# Substitutions in a minibinder against gamma-glutamylcyclotransferase

The target was gamma-glutamylcyclotransferase from an Acidobacteriota bacterium.

Target sequence: MHPDPGYILFYGTLMSGFALRRRTAIDALLRYVGRGSVRGALFDLGPYPAAVRAEGTVRGEVYAVTDPAALLPLVDAVECYLPDDPARSEYIRAPAPVAVEGGPDRTAWIYYYAQPLAGAAWIPSGDYREYIIRTRRRPSPLGASGGPRTAL

Starting binder sequence: SKEEEIRDAEALGILVYLKNAQQKTKSIPTLKEIKQGLEDAIEAMKSLDEEAYIQLSMKARKMIKVVEEKIAEEEAKQ

The two are predicted to dock like this:
Amino acid sequence: MHPDPGYILFYGTLMSGFALRRRTAIDALLRYVGRGSVRGALFDLGPYPAAVRAEGTVRGEVYAVTDPAALLPLVDAVECYLPDDPARSEYIRAPAPVAVEGGPDRTAWIYYYAQPLAGAAWIPSGDYREYIIRTRRRPSPLGASGGPRTAL
Amino acid sequence: SKEEEIRDAEALGILVYLKNAQQKTKSIPTLKEIKQGLEDAIEAMKSLDEEAYIQLSMKARKMIKVVEEKIAEEEAKQ
Repeated sequence: MHPDPGYILFYGTLMSGFALRRRTAIDALLRYVGRGSVRGALFDLGPYPAAVRAEGTVRGEVYAVTDPAALLPLVDAVECYLPDDPARSEYIRAPAPVAVEGGPDRTAWIYYYAQPLAGAAWIPSGDYREYIIRTRRRPSPLGASGGPRTAL
Repeated sequence: SKEEEIRDAEALGILVYLKNAQQKTKSIPTLKEIKQGLEDAIEAMKSLDEEAYIQLSMKARKMIKVVEEKIAEEEAKQ
């Protein structure tokens, strides 16, 4: 794969409807393509998820990137991707093949988590939106202090 | 609100600027200024809604840790 991808897959809190997505104000730099999936396993870090390279499927939203020079520095900053310092990066931006519902497969940017998972809960469905809807309708009975969650 | 959206865009822009600035330098005094800027940005982020504050401030704190490690690394070269 030689050229940079013209697409990006968001699987976490930068998906549509999340407060972080609204606060980054990136909608003008994106064009929604559809739902998609990438190889990997998804984990709950508390305030946001982590996709890692592993067997499994991570589901998300695929966008065409209309201005990568404007978009990628913003998302890299949010994800703490440091291209000159991968060991210190929280996420690594990498190209990956993405299956797109109702369309051709695409190569898209994805942010894979690059730090230890430290016992983070596995999300078997790989579907963060489904996960937060199912789990966040019932506050933690143990009083976990993972911080406030979005009501999405 | 429109004012909240403007403030949110400014907070993200400061984070992007400081991330880029720390990548471009090995100067210990400059890295310390960047760390202070990140701390100031976290304080300013308190005006965001709670979800955005939690996520962006955590990202800024992780960047502070990166900057602190770079300072220690450069000090070890002295």

All structures and binding outcomes are predictions from modeled interfaces, not measurements.

## p.Ala9Glu and p.Leu12Ser

The variant combining p.Ala9Glu and p.Leu12Ser underperformed the starting sequence in silico and was dropped. In binder helix 1, Leu12 had rested against target Thr24 and Leu74, whereas Ala9 had no consistent partner. The variant could not be placed reliably. Serine may have removed useful nonpolar surface, but the two effects were not separated.

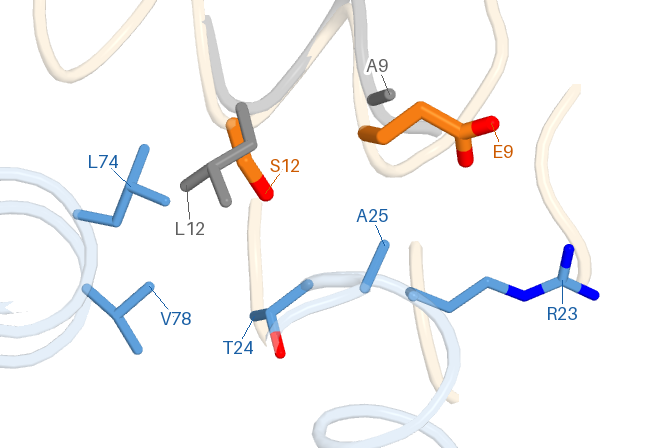
The p.Leu12Ser and p.Ala9Glu variant is overlaid on the starting pose near target Thr24 and Leu74, with old side chains gray, new ones orange and target residues blue. These views use one predicted model apiece and draw its polar contacts as dashes; only those that persist from model to model count as bonds in the text.

## p.Leu12Phe

The substitution p.Leu12Phe was predicted to strengthen binding. Phenylalanine kept the contacts with target Thr24 and Leu74 and also reached Val78, suggesting that the ring covered this largely nonpolar patch more fully. Although binder Lys62 lost its salt bridge to target Glu90, this variant became the parent sequence.

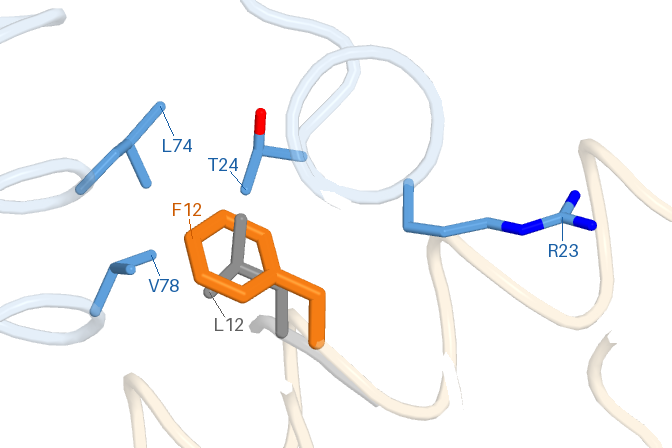
The p.Leu12Phe site is shown with target Thr24, Leu74 and Val78.

## p.Ala52Met and p.Lys70Gln

With p.Ala52Met and p.Lys70Gln, computed binding went down sharply, and the parent sequence was retained. In binder helix 3, Ala52 had sat against target Arg23, while Lys70 only grazed target Arg88. Methionine might have crowded a site suited to alanine, but the variant's placement was uncertain and neither substitution was tested alone.

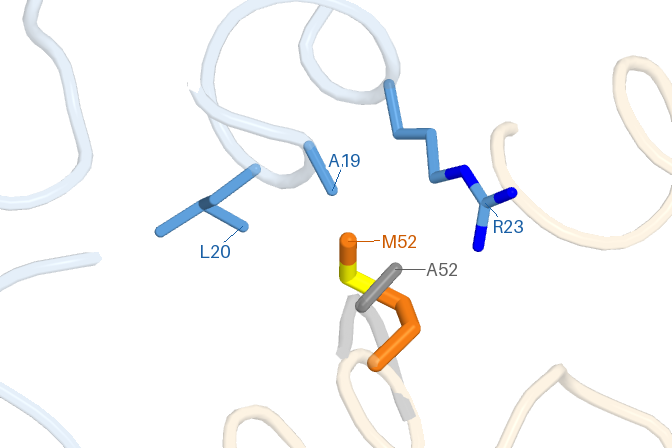
The p.Ala52Met site is shown with target Ala19, Leu20 and Arg23.

## p.Phe12Tyr

The p.Phe12Tyr variant was a far poorer predicted binder and was discarded. It added a hydroxyl to the ring that had contacted target Thr24, Leu74 and Val78. Burying that polar group could have been costly, although no dependable model of the complex emerged to support this.

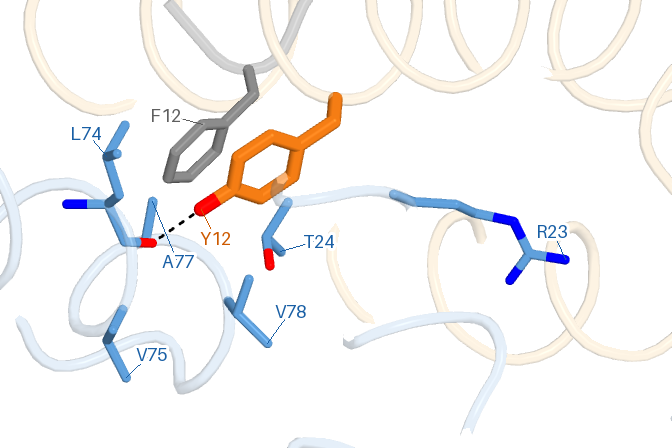
Target Thr24, Leu74 and Val78 are drawn around p.Phe12Tyr.

## p.Lys19Phe

Computed binding went up greatly with p.Lys19Phe, which entered the parent sequence. In binder helix 1, lysine had touched target Ala77 and Leu82 and hydrogen-bonded to the Tyr81 backbone. Phenylalanine traded that bond for contact with target Cys80, probably fitting these hydrophobic side chains better. Binder Glu51 and Gln55 also gained hydrogen bonds to the target backbone at Ala19 and Leu20, respectively, while binder Lys59 lost its salt bridge to target Glu90.

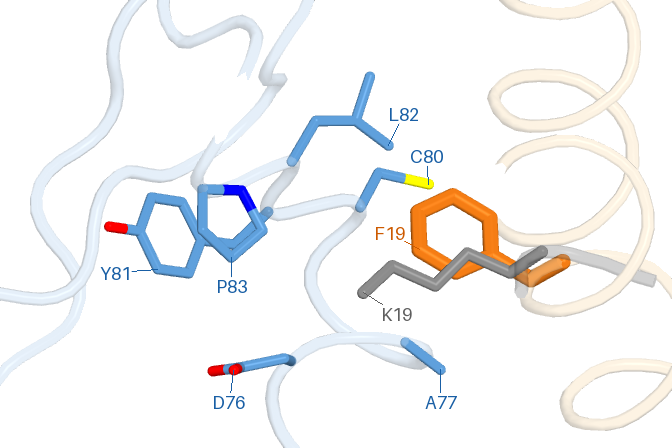
The p.Lys19Phe site is shown with target Ala77, Cys80, Tyr81 and Leu82.

## p.Glu10Ala

Predicted binding was essentially unchanged by p.Glu10Ala, which was not kept. Neither side chain at this helix 1 position engaged the target consistently, so removing the charge presumably mattered little to the interface.

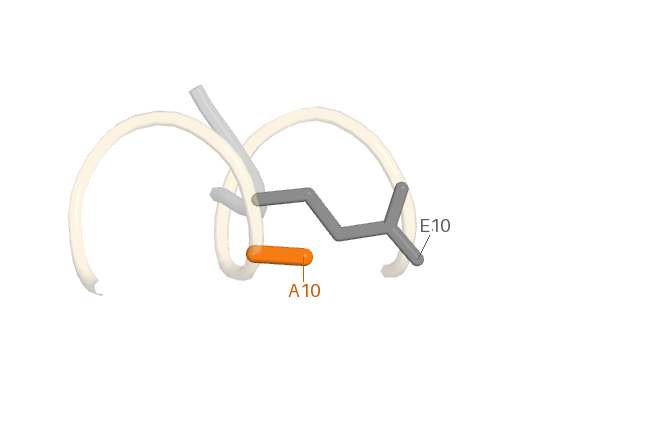
The p.Glu10Ala site is shown, with no target residue near enough to draw.

## p.Phe19Pro

The p.Phe19Pro variant was expected to be a much weaker binder and was rejected. Phenylalanine had covered target Ala77, Cys80 and Leu82, but proline merely brushed Leu82. Proline also lacks a backbone amide hydrogen and may have distorted helix 1. New polar contacts elsewhere, including a hydrogen bond from binder Lys62 to target Tyr48, apparently did not compensate.

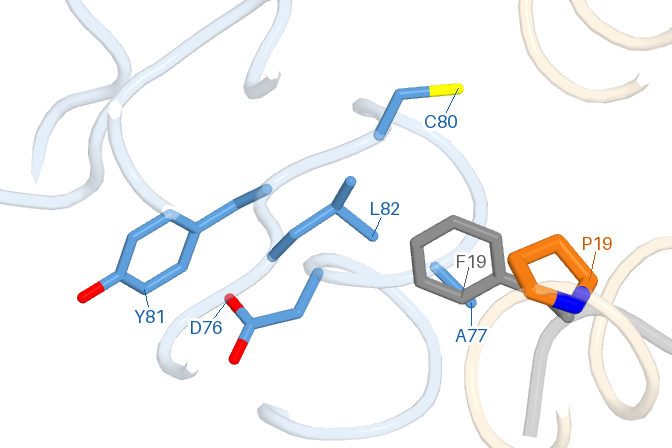
Target Ala77, Cys80 and Leu82 are drawn beside p.Phe19Pro.

## p.Gln55Phe

The substitution p.Gln55Phe was predicted to weaken binding and was not retained. In binder helix 3, glutamine had contacted target Thr13 and Leu20 and hydrogen-bonded to the Leu20 backbone. The ring lay against target Leu20 and Tyr48 but could not form that bond, and binder Glu51 disengaged from target Ala19. This site appeared to prefer a polar group to aromatic bulk.

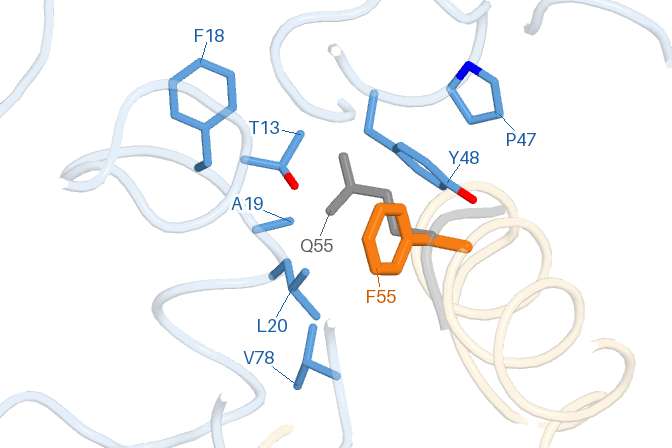
The p.Gln55Phe site is shown with target Thr13, Ala19, Leu20 and Tyr48.

## p.Phe19Gln

The p.Phe19Gln variant underperformed by a wide margin in silico, so binder Phe19 stayed. Glutamine still reached target Ala77 and Leu82 but missed Cys80, as lysine and proline had. The hydrogen bonds from binder Glu51 and Gln55 to the target backbone also disappeared. A flexible polar chain seemed a poor replacement for the ring's broad hydrophobic face.

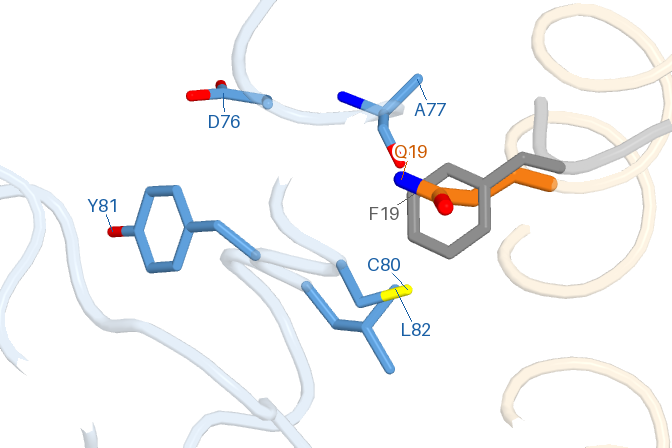
Target Ala77, Cys80 and Leu82 are drawn around p.Phe19Gln.

## p.Glu51Ile and p.Val66Arg

Together, p.Glu51Ile and p.Val66Arg in helix 3 gave a much poorer predicted binder, and neither was kept. Binder Glu51 had touched target Ala19 and hydrogen-bonded to its backbone, whereas isoleucine met target Pro139 instead. Arginine preserved valine's contacts with target Leu82 and Arg88, but placed a positive charge near the latter. Binder Phe12 also lost target Leu74. Either substitution, or both, could have been responsible.

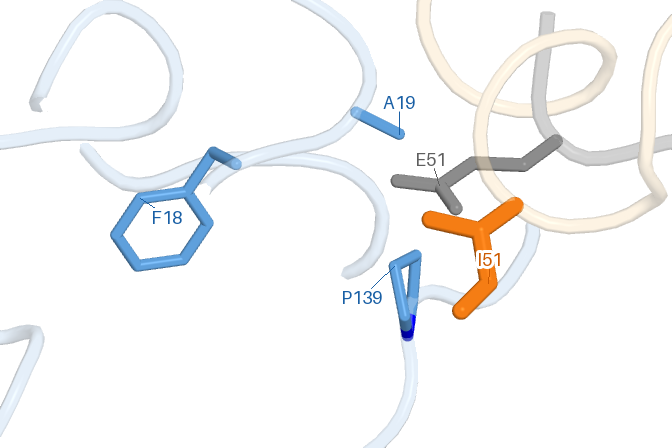
The p.Glu51Ile site is shown with target Phe18, Ala19 and Pro139.

## p.Ile54Met

Computed binding stayed about level with p.Ile54Met, and the parent sequence was unchanged. Both side chains only skimmed target Pro47, suggesting that this helix 3 position was too peripheral for the exchange to matter.

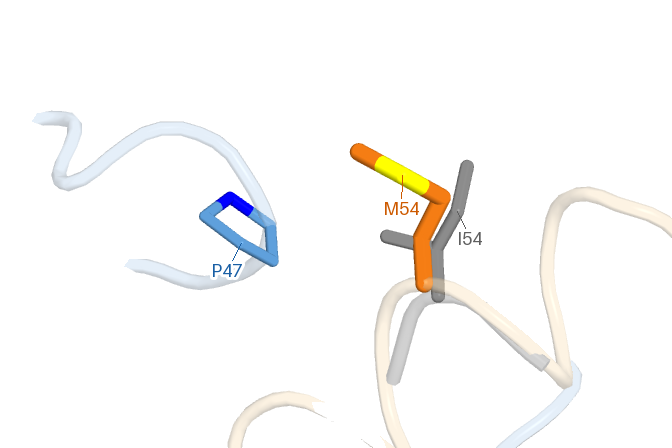
Target Pro47 is drawn beside p.Ile54Met.

## p.Glu5Asp and p.Lys59Ile

The variant with p.Glu5Asp and p.Lys59Ile far outperformed the parent sequence in silico and replaced it. In binder helix 1, Asp5 formed a salt bridge to target Arg22, where Glu5 had made no lasting contact. In helix 3, Lys59 had lain against target Tyr48 and Val78, hydrogen-bonded to the Val78 backbone and paired with Glu79. Isoleucine only grazed target Leu20 and Ala77.

The binder shifted, with its Gln55 and Lys62 gaining hydrogen bonds to target Arg23 and Tyr48, respectively, and its Met63 meeting target Ala77. The benefit may have come from this repositioning or the new salt bridge, and could not be assigned to either substitution.

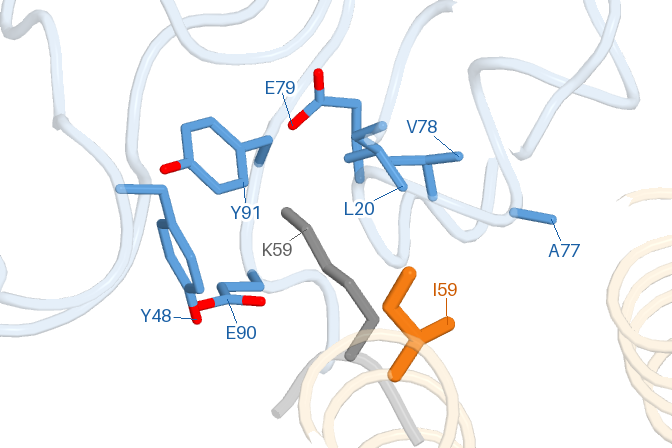
The p.Lys59Ile site is shown with target Leu20, Tyr48, Ala77, Val78 and Glu79.

## p.Gln55Glu

The p.Gln55Glu variant was a comparable predicted binder and was not adopted. Glutamate maintained contact with target Leu20 and replaced the hydrogen bond to target Arg23 with a salt bridge. These similarly sized polar residues appeared interchangeable here.

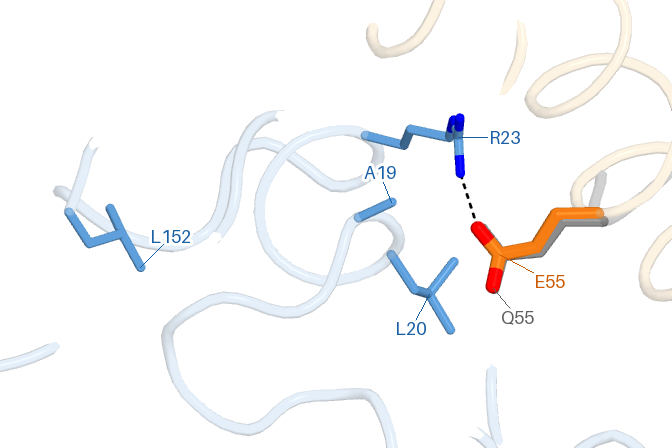
Target Leu20 and Arg23 are drawn beside p.Gln55Glu.

## p.Phe12Leu

Computed binding went down with the reversion p.Phe12Leu, so phenylalanine was retained. Leucine touched target Thr24 and Val78 but no longer Leu74, and binder Phe19 lost contact with target Tyr81. As in the starting sequence, leucine seemed too small to span the patch.

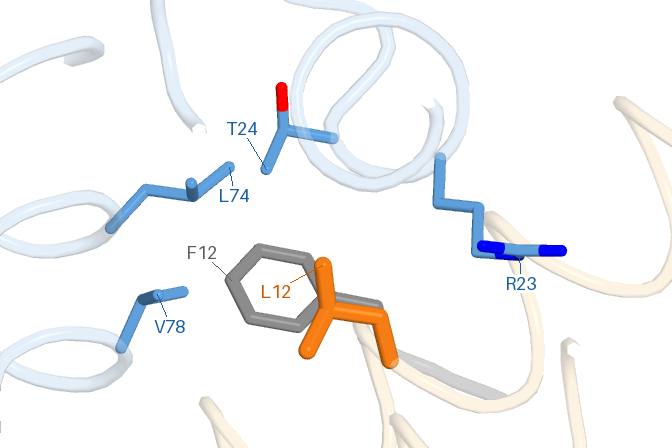
The p.Phe12Leu site is shown with target Thr24, Leu74 and Val78.

## p.Val16Leu

The substitution p.Val16Leu was predicted to weaken binding greatly and was discarded. In binder helix 1, valine had fitted against target Leu74 and Ala77, whereas leucine kept only Leu74. The binder moved, separating its Phe12 from target Leu74, its Phe19 from target Tyr81 and breaking its Gln55 hydrogen bond to target Arg23. The longer side chain probably acted as a wedge.

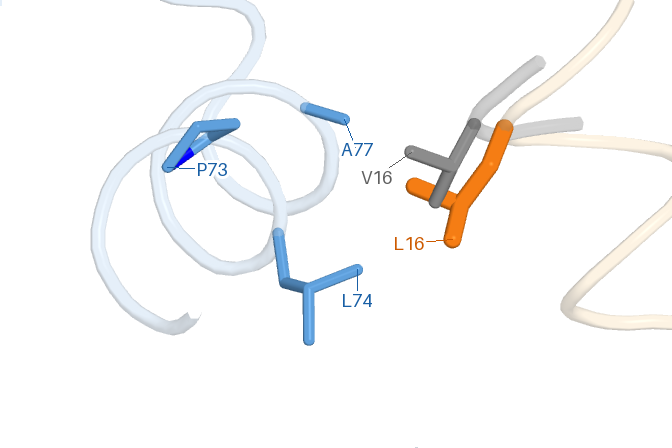
Target Pro73, Leu74 and Ala77 are drawn around p.Val16Leu.

## p.Gln55Gly

The p.Gln55Gly variant was expected to be a weaker binder and was set aside. Glycine lost the hydrogen bond to target Arg23 and scarcely reached Leu20, while the salt bridge between binder Asp5 and target Arg22 disappeared. The missing side chain and glycine's low helix propensity may both have contributed.

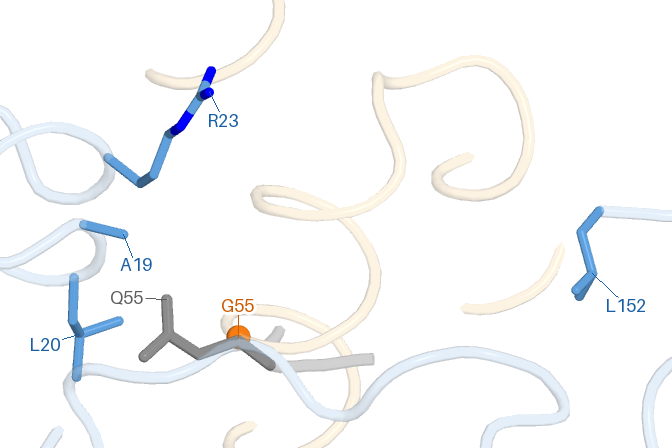
The p.Gln55Gly site is shown with target Leu20 and Arg23.

## p.Asp8His

With p.Asp8His, predicted binding was about the same, and the parent sequence was kept. In binder helix 1, histidine still lay against target Arg23 but lacked aspartate's salt bridge to it. Binder Asp5 also lost its pairing with target Arg22. The contacts did not explain why these losses were tolerated.

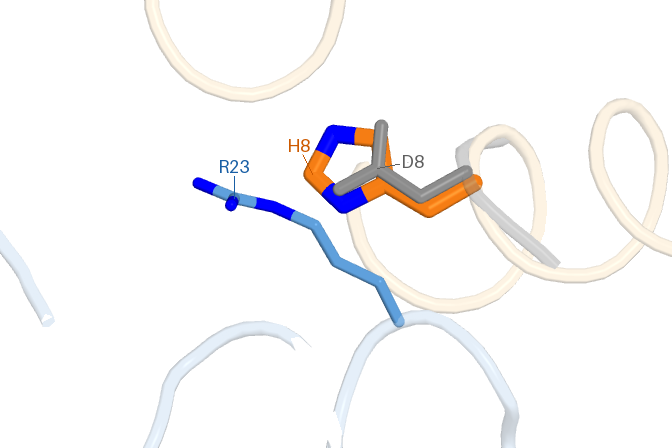
Target Arg23 is drawn beside p.Asp8His.

## Final sequence and interface preferences

The best design carried p.Glu5Asp, p.Leu12Phe, p.Lys19Phe and p.Lys59Ile. It was a far better predicted binder than the starting sequence, with a confidently modeled interface.

Final binder sequence: SKEEDIRDAEAFGILVYLFNAQQKTKSIPTLKEIKQGLEDAIEAMKSLDEEAYIQLSMIARKMIKVVEEKIAEEEAKQ

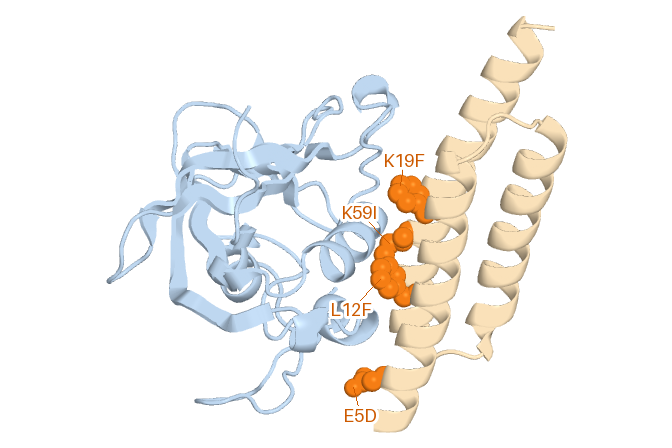
The final complex is shown with the target pale blue, the binder pale orange and side chains differing from the start as orange spheres.

The predictions favored a closely fitted hydrophobic face on binder helix 1: phenylalanine at position 12 against target Thr24, Leu74 and Val78, compact valine at 16 against target Leu74 and Ala77, and phenylalanine at 19 against target Ala77, Cys80, Tyr81 and Leu82. On helix 3, they favored glutamine or glutamate at 55, beside target Leu20 and Arg23. Binder Asp5 and Ile59 were supported only as a pair.

Around this core, binder Asp8 and Asp49 paired with target Arg23, binder Lys62 with target Glu90, and binder Glu69 and Glu73 with target Arg88. Of these, only Asp8 was varied, and its charge appeared dispensable. Binder positions 10 and 54 tolerated the changes tried.

In the binder, the predictions disfavored tyrosine or leucine at 12, leucine at 16, lysine, glutamine or proline at 19, and phenylalanine or glycine at 55. They also disfavored Glu9 with Ser12, Met52 with Gln70, and Ile51 with Arg66, each judged only in combination.